The target is a DUF2833 domain-containing protein from the Stenotrophomonas maltophilia group.

Target sequence: MNIVRPTVASDAALLARNLRDQDRREIVALTDESMTSVVETSVAASDKCYTWANEGRVVAIFGVAATDIPEIGCTWMLATDELVTEKDFMFSFGTRFVDEFNSMYPVLENYILPDNYVCLKWLERMGFVFDEPEPFGPHGVPFVRFTRILPCA

Starting minibinder sequence: SSSAYAAYMSDSSSYYREGGPSDRAPDFELDPGLSPREQLEDLLEYMQRTGKRTRQLDAMRARLRREVAAE

Backbone model:
Amino acid sequence: MNIVRPTVASDAALLARNLRDQDRREIVALTDESMTSVVETSVAASDKCYTWANEGRVVAIFGVAATDIPEIGCTWMLATDELVTEKDFMFSFGTRFVDEFNSMYPVLENYILPDNYVCLKWLERMGFVFDEPEPFGPHGVPFVRFTRILPCA
Amino acid sequence: SSSAYAAYMSDSSSYYREGGPSDRAPDFELDPGLSPREQLEDLLEYMQRTGKRTRQLDAMRARLRREVAAE
């Protein structure tokens, strides 16, 4: 059974051991930190953090954190390969959480590799807009900035 | 979005400064003599004319849209 619940401390290490290759590639493009350090730091910094589990297995952890600009929140997700096989469930809950995060930060943003097709499709369906690729991080790897700006009433 | 979070979480301002156009400070300023609605129109015209998409412009746009909605 697929569920989404608040993240607990043990989730980060479990996810880090099983990160899908696409997520590992994105992390390596940005930092020398270990996979465990990256996931633990992301959870600790988040204002809201949720775990998607299937039959007790951690499939993904996702959340939102503040940035250096008050209007902008960093939305993020790290996952195992099960994200791809269970993508229909991922689409079923996404709007709820993206809307919650946008209620906290009028601009949601992050950066994604141009070949992360599964997540790019998910982001597009959730109403994110993509910029032209630009160098990002210490190695100048081209990433695509994506944003979701809360519409006015 | 999935994996850029680590660099972001470890003091992302240095990465943004060395990144691309999205982190560059804009050469645009709001005219304080205009209403929020007029300021938003000027901002949107600037963004459309120049094609610039920066974090500062997005934040300014979001702030102005809230001000217009609150009137």

All structures and binding outcomes here were predicted by computation, and none was measured.

## Round 1: Q56M

Due to Q56M, the predicted interaction was badly undermined, and the starting design remained the incumbent. Binder Q56, in helix 2, had only grazed target I69, yet the methionine variant could not be placed confidently on the target. Losing so faint a contact does not explain a drop that large.

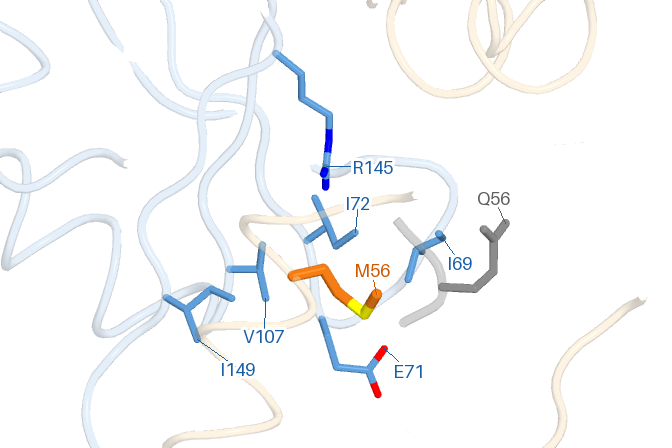
Q56M laid onto the earlier pose near target I69, E71 and I72, with the old side chain gray, the new one orange and target residues blue. These views use one predicted model apiece and draw its polar contacts as dashes; the text follows the consensus of the predictions, so the two can differ.

## Round 2: Y15A and R55K

Scoring Y15A with R55K suggested much poorer binding, and both were dropped. The binder's loop residue Y15 had packed on target G137 and P138. Its R55, in helix 2, had formed salt bridges with target D68 and E109, hydrogen-bonded to T67 and packed on I69 and E109. The variant had no reliable pose. Alanine removes the ring, while lysine keeps the charge but offers fewer hydrogen-bond donors, so either swap could have been responsible.

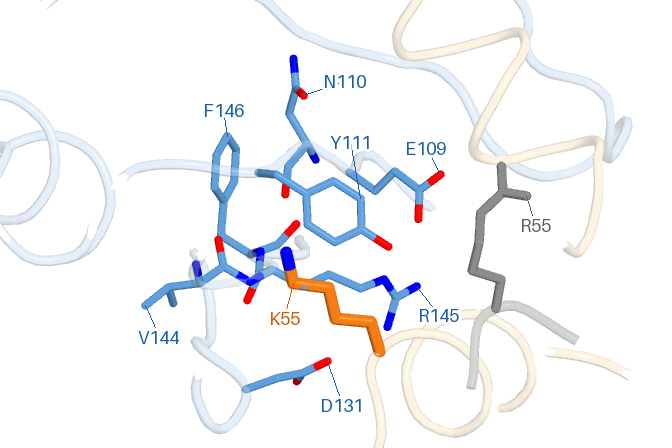
R55K laid onto the earlier pose, with target E109, Y111 and R145.

## Round 3: M9A

After M9A, the binder was predicted to hold the target about as tightly as the incumbent did, and the swap was not kept. Neither side chain at this loop position made a steady target contact, which fits the neutral result. Elsewhere, binder S1 lost its packing on target L123, and binder R55 came near the like charge of target R145.

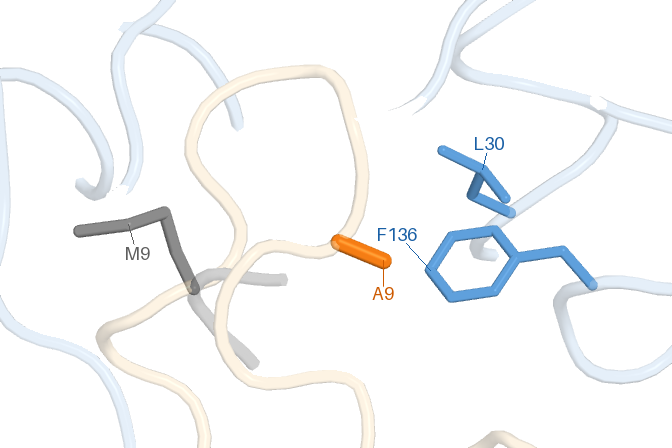
M9A near target L30 and F136, with the old binder laid onto the new pose.

## Round 4: S2M

Due to S2M, the modelled interaction was essentially undisturbed, so the incumbent stayed. Binder S2, in the N-terminal loop, had hydrogen-bonded to target E26. Methionine instead packed on target W76, M77, W122, L123 and F146, with a backbone hydrogen bond to M77. That greasy patch suits methionine, but the gain may have been offset by losing the E26 bond and binder S1's packing on L123.

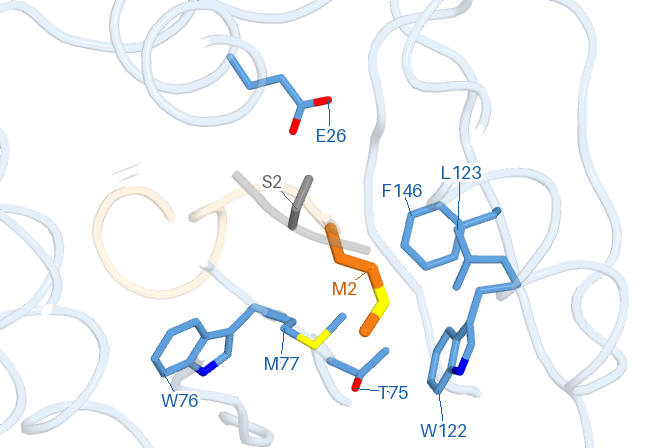
S2M with target E26, W76, M77, W122, L123 and F146.

## Round 5: A59E

Scoring A59E suggested poorer binding, and it was discarded. Binder A59, in helix 2, had rested against target E71 and I72, whereas the glutamate variant gave no trustworthy pose. The likely problem was a longer, negative side chain in a snug spot beside an acidic target residue.

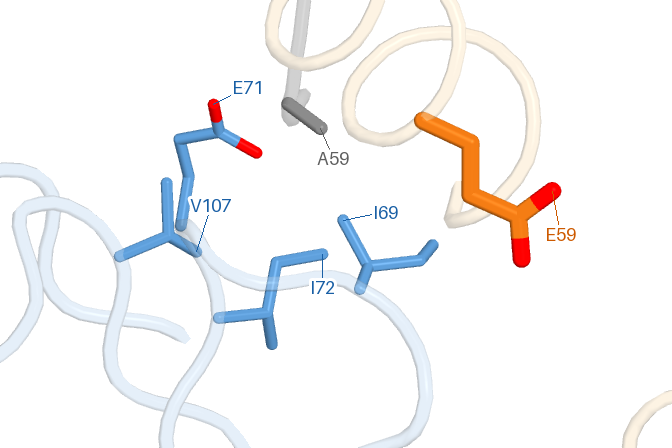
A59E with target I69, E71, I72 and V107.

## Round 6: Y5K and R55K

After Y5K and R55K, the binder was expected to hold on far more loosely than the incumbent, and neither was kept. Binder Y5 had packed on target C74 and N110, and a flexible, charged lysine is a poor substitute for its ring. With the arginine that bridged to target D68 and E109 also replaced, no dependable pose emerged. R55K was shared with round 2, which made it a suspect, but it was not isolated in either round.

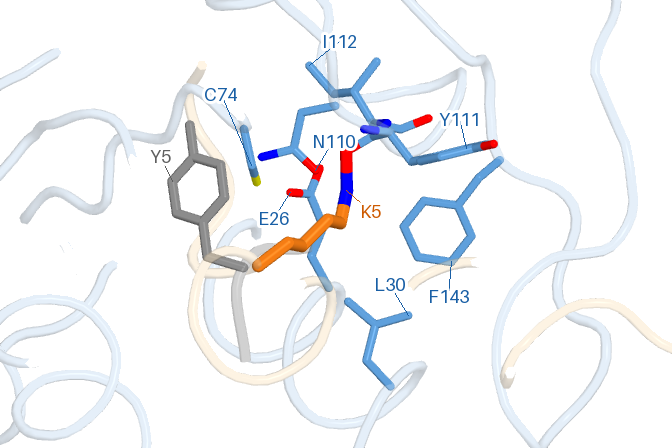
Y5K with target C74, N110 and Y111.

## Round 7: Q56N

Due to Q56N, the predicted interaction was undermined, and glutamine stayed. Asparagine brushed target I69 just as glutamine had. Farther away, binder P21 lost its packing on target E134 and binder S22 its hydrogen bond to Y111, although binder S1, S2 and R55 gained contacts. Both replacements for Q56 had now fared worse, perhaps because it supports the binder's own shape. Its direct contact offered no explanation.

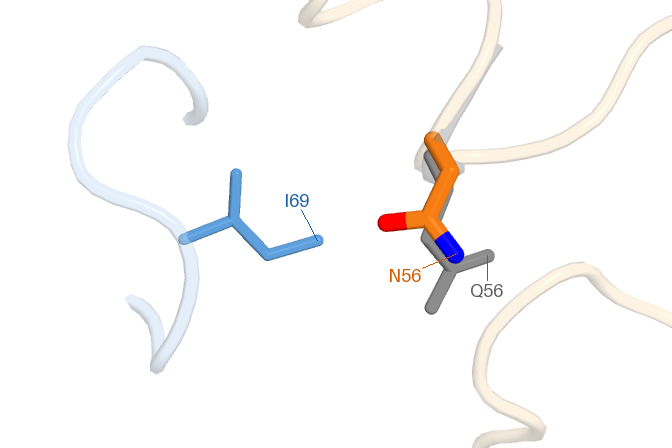
Q56N beside target I69.

## Round 8: S12P and G20S

Scoring S12P with G20S suggested better binding, and this pair of loop swaps became the incumbent. Binder G20 had barely reached target E134 and P135, whereas serine hydrogen-bonded to E134. Position 12 had no steady target contact either way, though proline may have stiffened the loop. Binder Y15 added packing on target L30 and F136, while binder R55 lost its bond to T67. The new serine bond was an appealing explanation, but the credit could not be divided between the swaps.

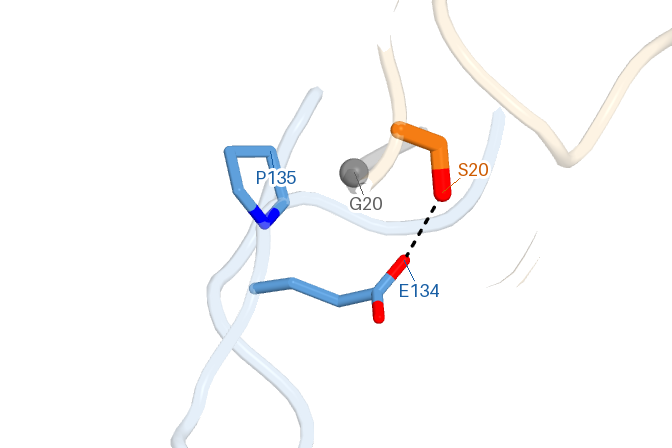
G20S with target E134 and P135.

## Round 9: D23N

After D23N, the binder was predicted to hold on more tightly than the incumbent, and the swap was carried forward. Neither residue at this binder loop position touched the target steadily. Elsewhere, binder Y8 gained packing on target C74, and binder R17 lost contact with G140. Removing a negative charge might help near an acidic target surface, but the contacts did not establish a cause.

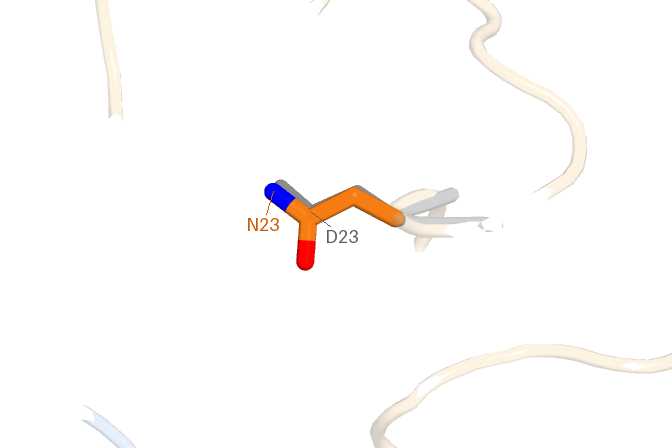
D23N, with no target residue close enough to be drawn.

## Round 10: Y8W and Y16V

Due to Y8W and Y16V together, the computed interaction was weakened, and both were dropped. In the incumbent's loop, Y8 had packed on target C74, Y111 and F136 and hydrogen-bonded to E109. Tryptophan kept only the F136 contact. Binder Y16 had packed on target Y111 and F136 and hydrogen-bonded to Y111, while the shorter valine made no lasting contact. Each swap removed both packing and a hydrogen bond, so either could have contributed.

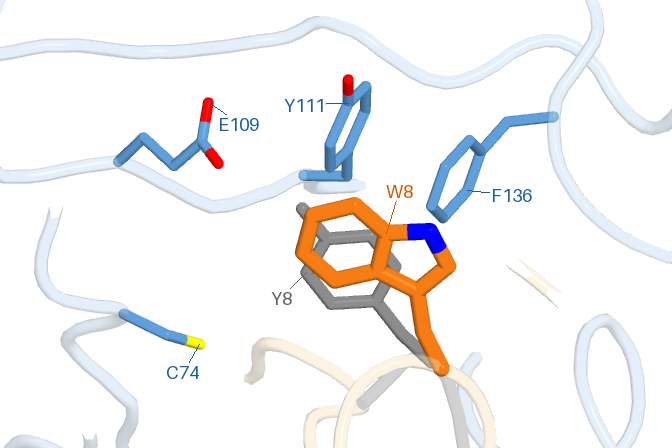
Y8W with target C74, E109, Y111 and F136.

## Round 11: A62K

Scoring A62K suggested much poorer binding, and the incumbent stood. Binder A62, in helix 2, had packed on target P106, and the lysine variant could not be positioned with confidence. Target E71 nearby might seem to invite a positive charge, but this face of the helix probably lay too close to the target for a long side chain.

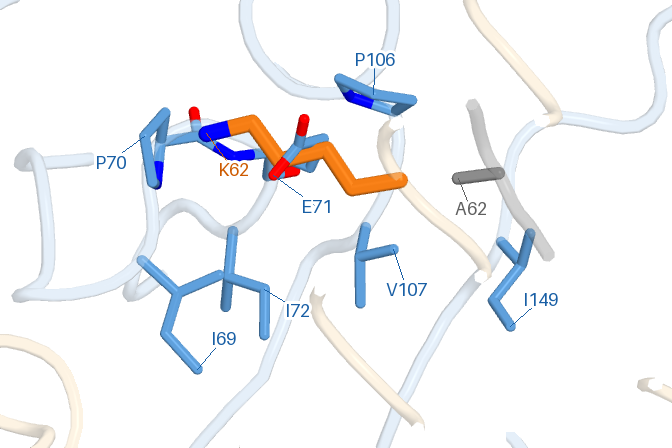
A62K laid onto the earlier pose, with target E71, P106 and V107.

## Round 12: M9A

After M9A, the binder was predicted to grip more tightly than the incumbent, and the swap joined S12P, G20S and D23N. By now binder M9 packed on target T67, and alanine packed on both T67 and D68. Binder S3 also gained packing on target E26, as did binder Y8 on E109. The smaller side chain probably let the loop settle closer. The same swap had been neutral in round 3, when this position made no steady contact, so its value appeared to depend on the surrounding design.

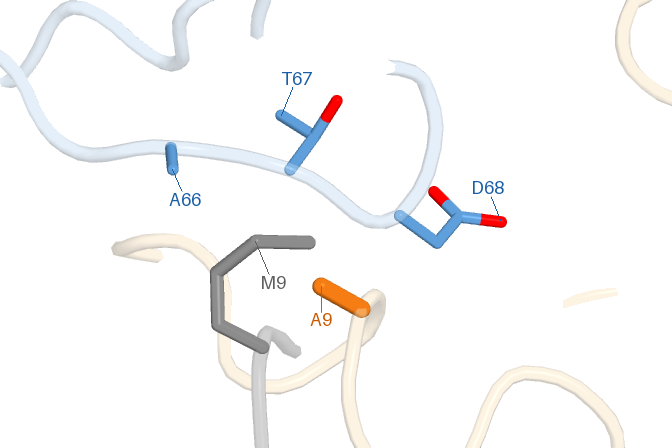
M9A with target A66, T67 and D68.

## Round 13: Y16M

Due to Y16M, the modelled interaction was undermined, and tyrosine was retained. Methionine still packed on target Y111 and F136 but lost the hydrogen bond to Y111. Binder S2 also came off target F146, and binder R17 off P135. Together with the valine in round 10, this suggested that hydrophobic bulk was not enough here, and that the site favored a ring bearing a hydroxyl.

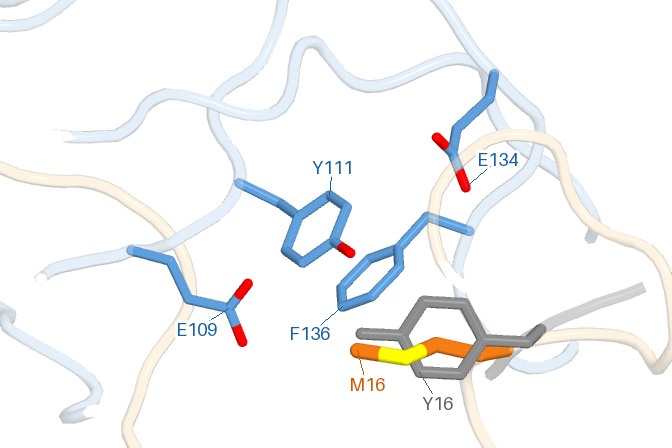
Y16M with target Y111 and F136.

## Round 14: Y8F

Scoring Y8F suggested poorer binding, so it was not kept. Removing just the hydroxyl cost binder Y8 its hydrogen bond to target E109 and its packing on T67, C74, E109 and Y111, leaving only F136. Binder S3 lost its hold on target E26 as well. Tryptophan had been left with the same lone contact, so the hydroxyl probably anchored the ring in position.

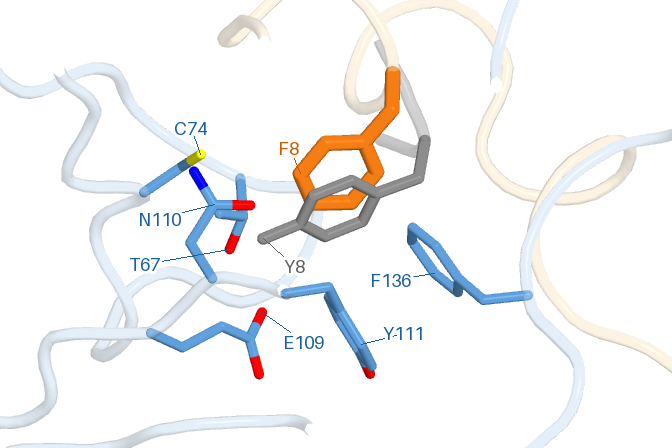
Y8F with target T67, C74, E109, Y111 and F136.

## Round 15: S20K

After S20K, the binder was expected to hold on much more loosely than the incumbent, and serine stayed. Lysine replaced the hydrogen bond to target E134 with a salt bridge, which sounds like a good trade. However, binder P21 lost its packing on E134, binder S22 its bond to target Y111, and binder Y8 its packing on E109. Accommodating the long side chain may have disturbed a loop that fitted well with glycine or serine.

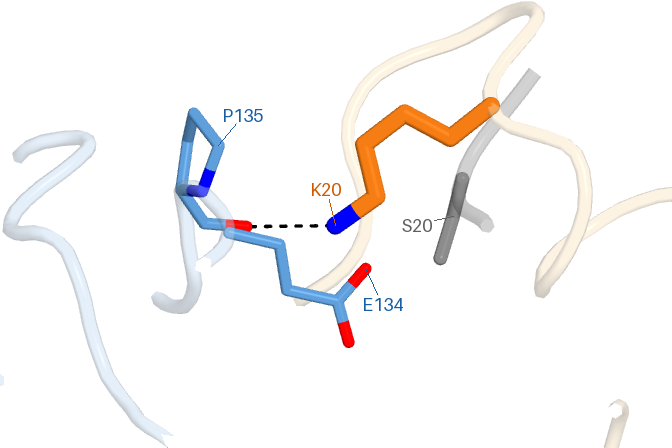
S20K with target E134 and P135.

## Round 16: Y5E and R63L

Due to Y5E and R63L, the predicted interaction was severely undermined, and both were discarded. Binder Y5 had by this stage packed on target T41, S42 and W76, whereas glutamate lay against N110 and Y111 in a shifted pose. In helix 2, leucine gave up binder R63's salt bridge and packing with target E71. Binder S2 also lost its contacts with target N110 and F146. With two separate sites disrupted, neither swap could be blamed alone.

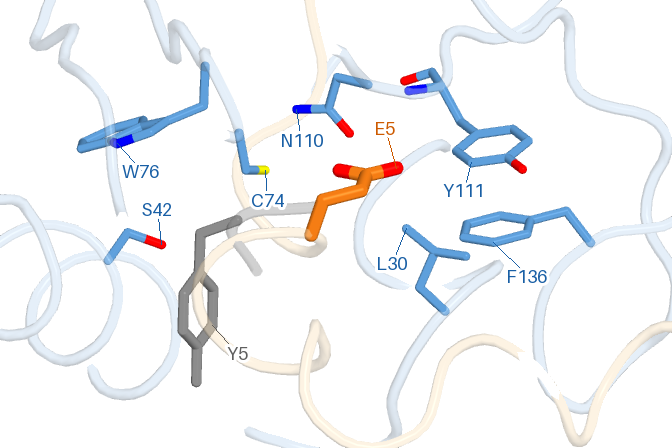
Y5E with target S42, W76, N110 and Y111.

## Round 17: R53G

Scoring R53G suggested poorer binding, and the incumbent was unchanged. Binder R53, in the loop before helix 2, had formed a salt bridge with target D131. Glycine only skimmed D131 and R145. The missing charge pair was the simplest explanation, though a floppier loop could have added to the cost.

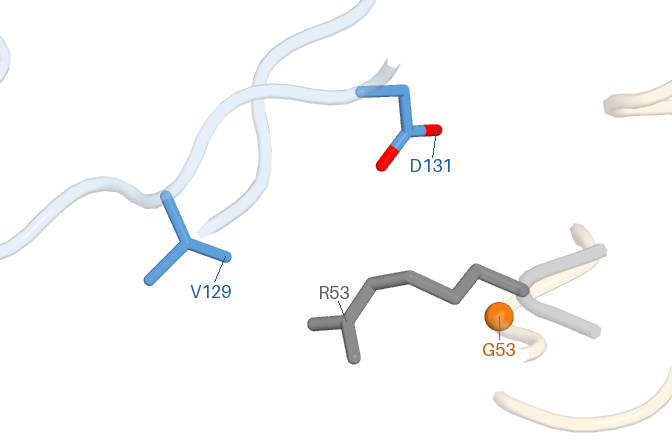
R53G with target V129 and D131.

## Round 18: R55Q

After R55Q, the binder was predicted to hold on far more loosely than the incumbent, and arginine was kept. Binder R55 had bridged to target D68 and E109 and packed on I69 and E109, despite the like charge of R145 nearby. With neutral glutamine, no convincing pose remained. This single swap showed that the position mattered in its own right. The two lysine variants hinted that arginine's shape counted along with its charge, though both carried another swap.

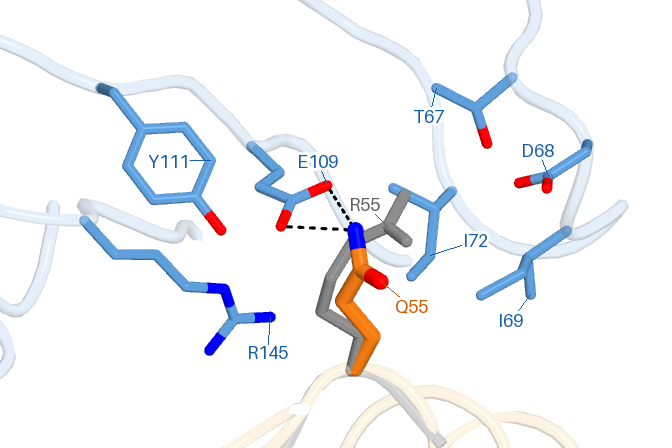
R55Q with target D68, I69, E109 and R145.

## The final design

The best design came from round 12 and carried M9A, S12P, G20S and D23N. It had a confidently modelled interface and was predicted to bind far better than the start.

Final sequence: SSSAYAAYASDPSSYYREGSPSNRAPDFELDPGLSPREQLEDLLEYMQRTGKRTRQLDAMRARLRREVAAE

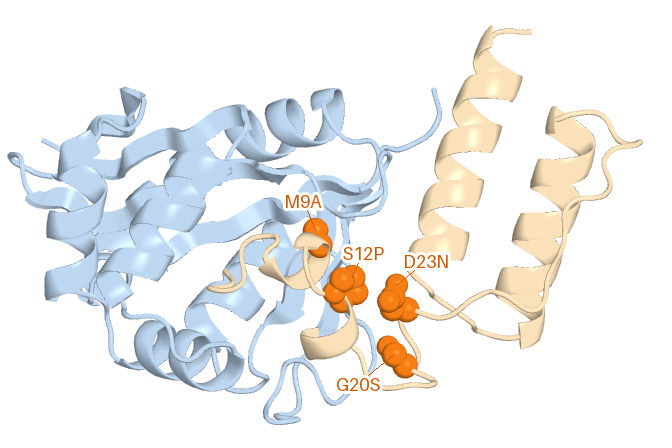
The whole final complex, with the target pale blue, the binder pale orange and the side chains that differ from the start as orange spheres.

## What the predictions favor

The predictions favored arginines facing the target's acidic residues. Binder R55 at target D68 and E109 had the strongest support, followed by R53 at D131. Binder R63 at E71 fitted the pattern but was never changed alone. Helix 2 also appeared to need small residues at 59 and 62, against target E71, I72 and P106, and it did best with Q56 left in place for unclear reasons.

In the binder's long loop, the target favored tyrosines that both packed and hydrogen-bonded: Y8 to target E109 and Y16 to Y111, with both rings on F136. Binder Y5 and Y15 also packed on the target, but were replaced only in paired swaps. Alanine suited position 9 once it met the target, and a small serine suited position 20 beside target E134. Binder P12 and N23 belonged to improved designs without making steady contacts.

The swaps to avoid were those that removed the hydroxyl at 8 or 16, took away the arginine at 53 or 55, or put a long, charged side chain at 20, 59 or 62, even with an opposite charge within reach.